The target was a sequence from Dictyostelium discoideum Tim50, a subunit of the mitochondrial inner membrane import translocase: PGGKKYTLVIDIDALTEITKTSKYPTLYKRAGLDFFLDHLRKDYEIYLYFNGNIPQNKYEQLQFKIDTNGKYFTGLLYPETGIKERNQFSKKIEMLDRDPSKVIFIDAASPYDHPNVINIGKFKSNSKDKLLIELLPVLESF

The starting binder was an antibody Fv: VH: EVQLVESGGGLVQPGGSLRLSCAASGFTFSSYIMNWVRQAPGKGLEWVSRISYTGSDTEYADSVKGRFTISRDNAKNSLSLQMNSLRDEDTAVYYCARETTDWDSFGMDVWGQGTTVTVSS VL: DIQMTQSPSSVSASVGDRVTITCRASQGIHSWLAWYQQKPGKAPKFLIYAASSRQSGVPSRFSGSGSGTDFTLTISSLQPEDFATYYCLQYNRFPYTFGGGTKVEIK

Computed backbone of the complex, before any changes:
């Protein structure tokens, strides 16, 4: 609370891919994910965003796989019932009761037209990209 | 044998309270998410409440929020539903149900036979 | 809350008939819909999850389809043991909500 000026809202699809190659699905983390979150949590409150393709009864499971010790995420967000997708970003700002200029959305595929949305694309588990690591200097410059 | 057995139903006046219990056996209770589902006489199914593995996350139907409390005791393999401020519309057979653990599936795959709650003045 | 409208409320059919039951969601739920069967005096039985995936042990005459808002359960050749009431359940968002049920009666 007292030391954090900015809020990150990060789409789970920008961070991980879930593939089903066995009875239990495998969650693959984008390169540098743990370093990225651990580094940013010191100065940011971080929310994990679940898109509409994930049923709500799986959120706790997914959060645990990404943040086993509960140290990264301030909370979870998801699409609000009855709110059109293009309006979800402004609804989240309203619900968080935050200065809109200080909420940054890291998104995989965005219907939103907003200056604080950074789209880094949906993670594919066969990718070796370093986009999370490359994004760190940008986020730390604020 | 995987089994769920509900108990604690009965007749109660409006405004009263009851505590339902569900005893689990034949499986590792602490590995499963649990639900309560009710069915009023001659009516359909209504989901009531859900509790996570450890009890740390709970969800409720709007019709029971603030009046009902779901809880579990993993050491005793028991699920509970504390029902306060009971109303006529809470009259139903109450089932406890085990939720499947597979990633991309959802189903309440094991159900008890139910316990009957009657709220009558 | 997401409302589930199930139709028809009842159907009379003969052994061997194809029976179709529908559910409509008040908003998109992707494929996060399950089907349950309940016989009189018994607890419900889990049939189908994710709109179309059969639970282990469920006969192949039961099939589900649909996505978004419109979903169908089909019994391809009705058997005497299929007399029951069928419920859909959306699990995309809390609270979970059931449809009103469809009673299938053997003519």
């Amino acid at each position: 609370p007292g030391g954090k000026k900015y809020t990150l809202v990060i789409d789970i699809d920008a961070l991980t891919e879930i593939t089903k190659t066995s009875k239990y699905p495998t969650l693959y983390k984008r390169a540098g994910l743990d370093f990225f979150l651990d580094h940013l949590r010191k100065d940011y409150e971080i929310y994990l965003y679940f898109n509409g393709n994930i049923p709500q009864n799986k959120y706790e499971q997914l959060q645990f796989k990404i943040d086993t010790n509960g140290k990264y995420f301030t909370g979870l967000l998801y699409p609000e019932t009855g709110i059109k997708e293009r309006n979800q970003f402004s609804k989240k700002i309203e619900m968080l009761d935050r200065d809109p200029s200080k909420v940054i959305f890291i998104d995989a595929a965005s219907p939103y037209d907003h200056p604080n949305v950074i789209n880094i694309g949906k993670f594919k588990s066969n990718s070796k990209d370093k986009l999370l690591i490359e994004l760190l200097p940008v986020l730390e410059s604020f | 044998e995987v089994q769920l057995v509900e108990s604690g139903g009965g007749l109660v006046q409006p405004g009263g309270s009851l505590r339902l219990s569900c005893a689990a056996s034949g499986f590792t209770f602490s590995s499963y998410i649990m639900n309560w589902v009710r069915q009023a006489p001659g009516k359909g199914l209504e989901w009531v409440s859900r509790i996570s593995y450890t009890g740390s996350d709970t969800e409720y139907a709007d019709s029971v929020k603030g009046r009902f409390t779901i809880s579990r005791d993993n050491a005793k393999n028991s699920l509970s539903l504390q029902m306060n401020s009971l109303r006529d519309e809470d009259t139903a057979v109450y089932y406890c149900a085990r939720e499947t653990t597979d990633w991309d599936s959802f189903g309440m795959d094991v159900w008890g036979q139910g316990t009957t709650v009657t709220v009558s003045s | 809350d997401i409302q589930m409208t199930q139709s028809p409320s009842s159907v009379s059919a003969s052994v061997g008939d194809r029976v179709t039951i529908t559910c409509r969601a008040s908003q998109g739920i992707h494929s996060w819909l399950a089907w349950y069967q309940q016989k009189p005096g018994k607890a419900p039985k889990f049939l189908i999850y994710a709109a179309s995936s059969r639970q282990s042990g469920v006969p192949s005459r039961f099939s589900g389809s649909g996505s978004g808002t419109d979903f169908t359960l089909t019994i391809s050749s009705l058997q005497p043991e299929d007399f029951a009431t069928y419920y859909c359940l959306q699990y995309n968002r809390f609270p979970y909500t059931f449809g009103g049920g469809t009673k299938v009666e053997i003519k």

Numbering is sequential along each chain and follows no antibody scheme. Binder residues are marked VH or VL, and all others belong to the target. Every structure and effect on binding here is a computed estimate, presumably reasonable but never measured.

The site centred on a target helix running from Gln56 to Phe64. On one side, the third VH loop reached the strand residues Ile18, Lys20 and Pro25. On the other, VL met loops carrying Gly52, Asn53, Pro55, Tyr78 and Thr81. The starting design served as the first running best.

## Step 1: VL 93

With VL p.Arg93Gln, predicted affinity was far lower. The arginine had rested against Gln56 and Tyr78 and hydrogen-bonded to Tyr59. Glutamine may be too short to do both, although the variant could not be placed reliably on the target.

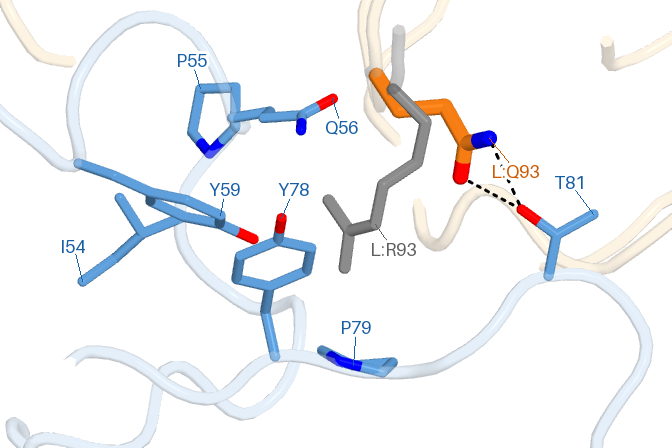
VL p.Arg93Gln, with the old side chain in gray, the new in orange, and target residues including Gln56, Tyr59 and Tyr78 in blue. Here and below, any dashes link polar atoms that lie close in one sampled model; the text goes by what most predictions agree on, which may be fewer bonds.

## Step 2: VH 104 and VL 93

VH p.Asp104Arg + VL p.Arg93Leu was predicted to bind much worse, and its binding geometry was uncertain. VH Asp104 had formed a salt bridge with Lys20, which arginine would probably repel, while leucine could not keep the hydrogen bond to Tyr59. Either change could have been responsible.

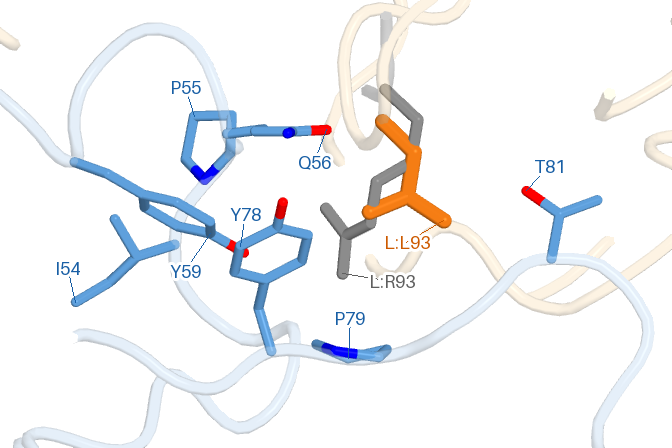
VL p.Arg93Leu beside target Gln56, Tyr59 and Tyr78.

## Step 3: VH 103, VL 27 and VL 30

After VH p.Trp103Lys + VL p.Gln27Thr + VL p.His30Asn, predicted affinity decreased sharply. VH Trp103 had nestled among Ile18, Pro25, Lys58 and Leu62, a largely nonpolar patch that probably suits lysine poorly. VL Gln27 had touched Thr81, and VL His30 had hydrogen-bonded to Gly52 and Asn53. No dependable complex emerged, and the three effects could not be separated.

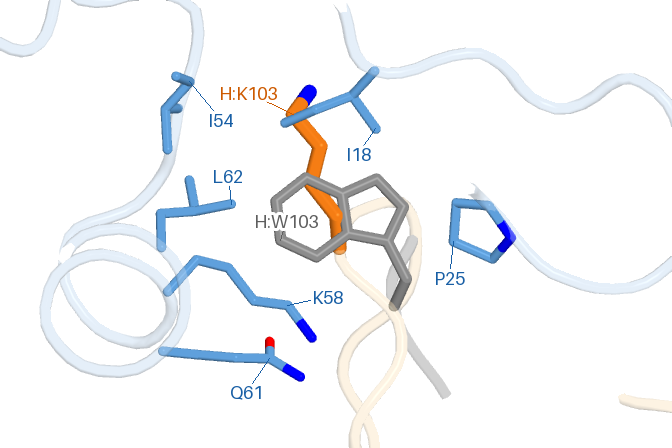
VH p.Trp103Lys among target Ile18, Pro25, Lys58 and Leu62.

## Step 4: VH 33, VH 59 and VL 30

VH p.Ile33His + VH p.Glu59Tyr + VL p.His30Tyr was predicted to boost binding and became the running best. Neither VH position had held a steady contact; now VH His33 grazed Asn57 and Gln61, and VH Tyr59 brushed Gln56. VL Tyr30 lay against Gly52 without the histidine's hydrogen bonds.

Elsewhere, VH Ser52 and VH Thr54 gained hydrogen bonds to Glu60 and VH Tyr53 met Gln61, while VH Trp103 lost a backbone bond to Lys58. The benefit may therefore have been partly indirect, and no single change can take the credit.

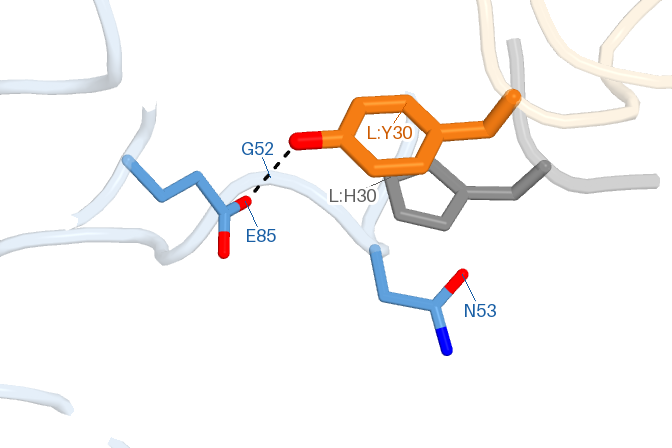
VL p.His30Tyr near target Gly52, Asn53 and Glu85.

## Step 5: VH 54 and VL 30

Predicted affinity was much lower for VH p.Thr54Glu + VL p.Tyr30Asn. The first change replaced a hydrogen-bond partner of Glu60 with a like charge, and the second took the ring away from Gly52. Both plausibly hurt, but there was no trustworthy geometry to inspect.

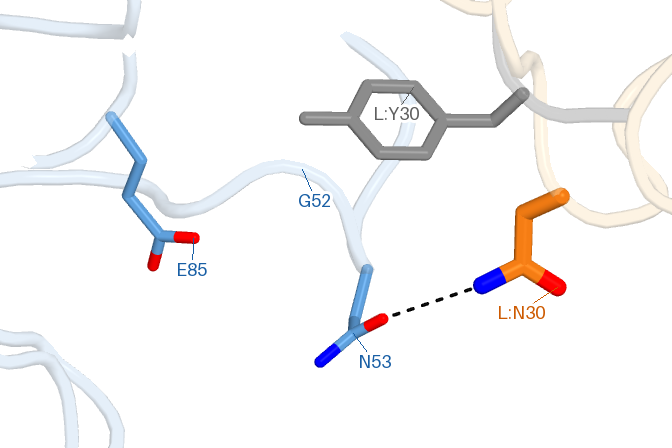
VL p.Tyr30Asn with target Gly52, Asn53 and Glu85.

## Step 6: VL 30

On its own, VL p.Tyr30Gln was predicted to diminish binding. Glutamine hydrogen-bonded to the Gly52 backbone instead of packing there, and VL contacts with Tyr78 and Thr81 disappeared. New hydrogen bonds apparently did not make up for the ring's broad surface.

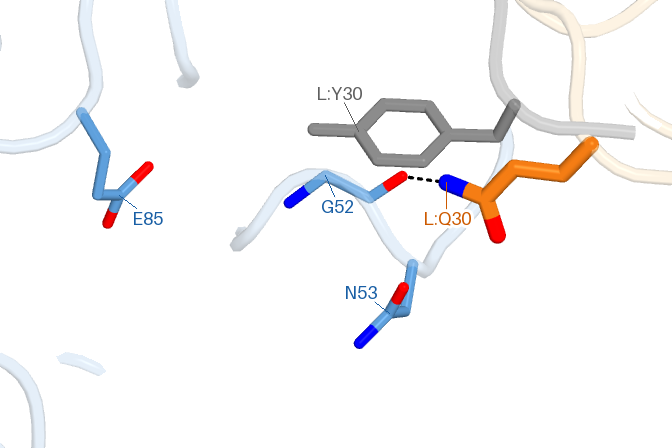
VL p.Tyr30Gln near target Gly52 and Asn53.

## Step 7: VH 54 and VH 57

With VH p.Thr54Ser + VH p.Asp57Tyr, predicted affinity increased, and both changes were carried forward. VH Asp57 had held a negative charge close to Glu60. Tyrosine instead leaned on that glutamate and hydrogen-bonded to Gln63. VH Ser54 made no steady contact in this model, so relief of repulsion by the tyrosine is the likelier explanation, though it was not tested alone.

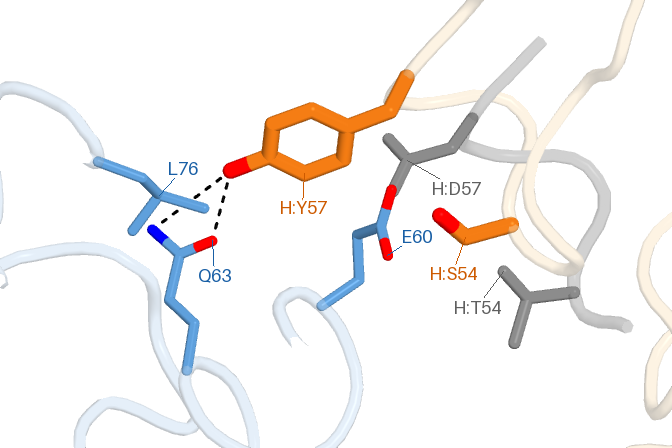
VH p.Thr54Ser + VH p.Asp57Tyr beside target Glu60, Gln63 and Leu76.

## Step 8: VL 94

VL p.Phe94Lys was predicted to bind far worse than the running best. The phenylalanine had covered Gln56 and Asn57 at the start of the helix, with its backbone bonded to Gln56. A flexible, charged chain presumably could not replace that flat face, though its own placement remained unresolved.

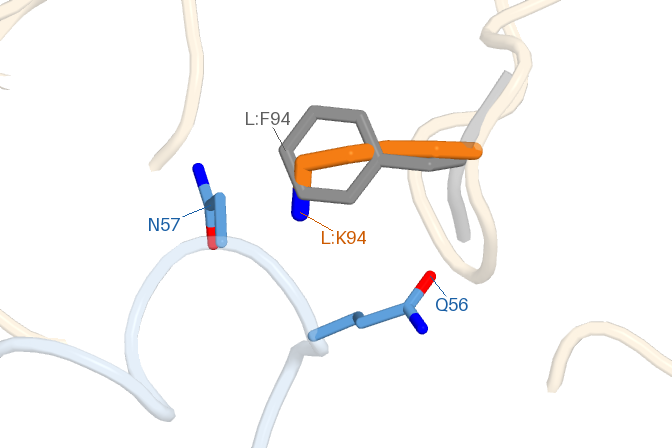
VL p.Phe94Lys next to target Gln56 and Asn57.

## Step 9: VH 103

Predicted affinity decreased with VH p.Trp103Val. Valine touched Pro25 and Gln61 but no longer reached Ile18, Lys58 or Leu62. Nonpolar character alone seemed insufficient here, and the patch probably also needed the tryptophan's size.

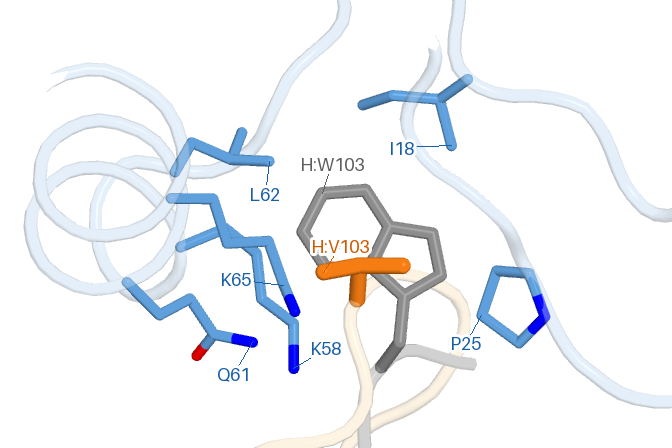
VH p.Trp103Val with target Ile18, Pro25, Lys58, Gln61 and Leu62.

## Step 10: VH 102

VH p.Asp102Tyr left predicted affinity essentially unchanged and was not kept. Both residues bonded to Lys58 through their backbone, which may explain the tolerance. The ring added packing against Lys23 and Tyr24, and neighbouring VH Trp103 rearranged its contacts, without any clear net benefit.

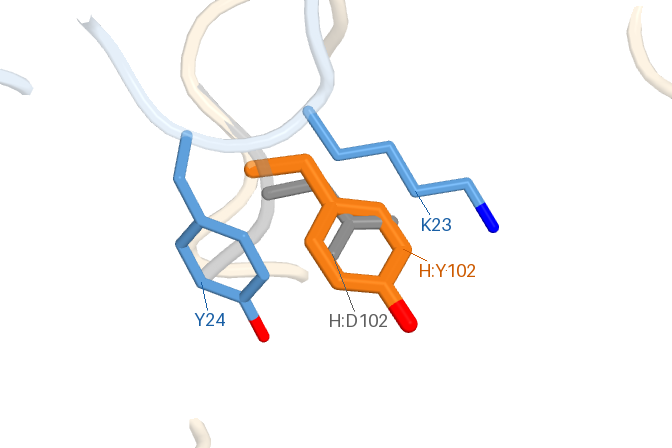
VH p.Asp102Tyr beside target Lys23 and Tyr24.

## Step 11: VH 50

VH p.Arg50Thr was predicted to bind better and became the running best. Arginine had pressed against Asn57 and bonded to its backbone, whereas threonine made no lasting contact. VH His33 took over that backbone bond, and VH Glu99 also gained a hydrogen bond to Asn57, although a few contacts lapsed elsewhere. Removing the long side chain may have let these neighbours engage the helix.

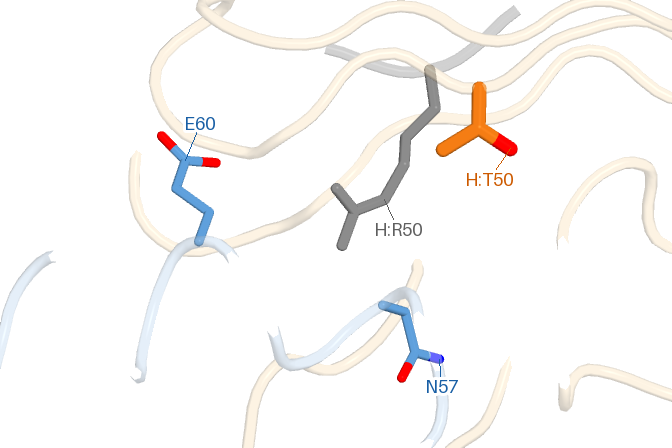
VH p.Arg50Thr near target Asn57 and Glu60.

## Step 12: VH 33, VH 104 and VL 27

For VH p.His33Ser + VH p.Asp104Met + VL p.Gln27Leu, predicted affinity was lower. Serine lost the bond to the Asn57 backbone, and methionine traded the Lys20 salt bridge for packing against Lys20 and Pro25. Leucine still touched Thr81. The lost polar pairings were the likeliest causes, but neither was isolated.

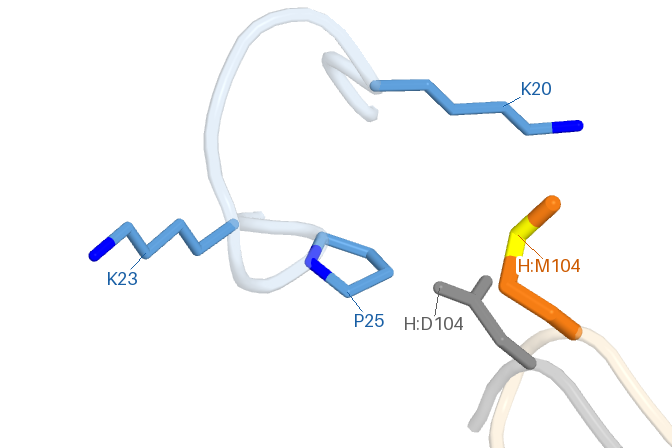
VH p.Asp104Met with target Lys20, Lys23 and Pro25.

## Step 13: VH 52 and VL 30

VH p.Ser52Tyr + VL p.Tyr30Asn was predicted to diminish binding greatly, and no reliable arrangement was found. VH Ser52 had hydrogen-bonded to Glu60, where a bulky ring might not fit, and VL Tyr30 had covered Gly52 and Asn53. Asparagine at VL 30 accompanied a large loss each time it appeared, but always alongside other changes.

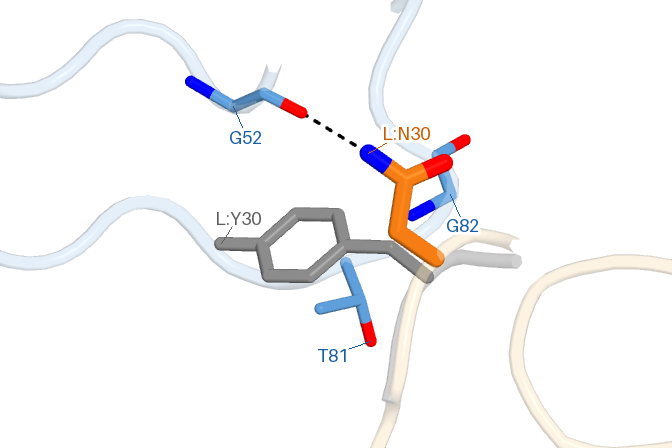
VL p.Tyr30Asn near target Gly52, Thr81 and Gly82, with the old binder superimposed on the new pose.

## Step 14: VL 32

With VL p.Trp32Leu, predicted affinity decreased. Leucine kept contact with Pro55 but could not reproduce the tryptophan's hydrogen bond to Asn53. The salt bridge from VH Asp104 to Lys20 also vanished, while one from VH Asp102 to Lys23 appeared. Tryptophan probably suited this position by offering both a ring and a hydrogen-bond donor.

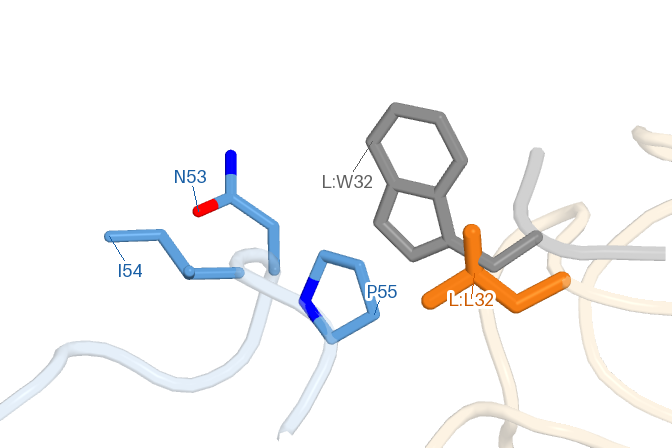
VL p.Trp32Leu beside target Asn53, Ile54 and Pro55.

## The resulting design

The overall best came from step 11 and carried VH p.Ile33His + VH p.Arg50Thr + VH p.Thr54Ser + VH p.Asp57Tyr + VH p.Glu59Tyr + VL p.His30Tyr. Its predicted affinity was far higher than that of the start, and its interface was modelled with moderate confidence.

Its sequence was: VH: EVQLVESGGGLVQPGGSLRLSCAASGFTFSSYHMNWVRQAPGKGLEWVSTISYSGSYTYYADSVKGRFTISRDNAKNSLSLQMNSLRDEDTAVYYCARETTDWDSFGMDVWGQGTTVTVSS VL: DIQMTQSPSSVSASVGDRVTITCRASQGIYSWLAWYQQKPGKAPKFLIYAASSRQSGVPSRFSGSGSGTDFTLTISSLQPEDFATYYCLQYNRFPYTFGGGTKVEIK

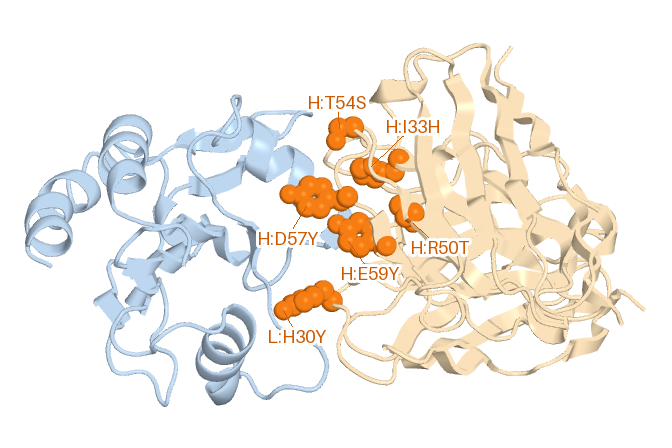
The final complex, with the target in pale blue, the binder in pale orange and side chains differing from the start as orange spheres.

## What this target wants

The predictions favored large aromatics at several points: VH Trp103 across the patch around Ile18 and Leu62, VL Phe94 on Gln56 and Asn57, VL Trp32 at Asn53 and Pro55, and VL Tyr30 over Gly52. They also favored the long reach of VL Arg93 toward Tyr59. Smaller replacements at these positions, or lysine in place of a ring, went with lower predicted affinity.

Near Asn57, the predictions preferred a small residue at VH 50, leaving VH His33 and VH Glu99 to supply hydrogen bonds. Less certainly, because the evidence came from combined changes, they favored an acid at VH 104 facing Lys20, and neutral hydroxyl-bearing residues around Glu60: serines at VH 52 and VH 54, both bonded to it in the final model, and tyrosine at VH 57. The same evidence argued against negative charge beside Glu60, positive charge beside Lys20 and bulk at VH 52.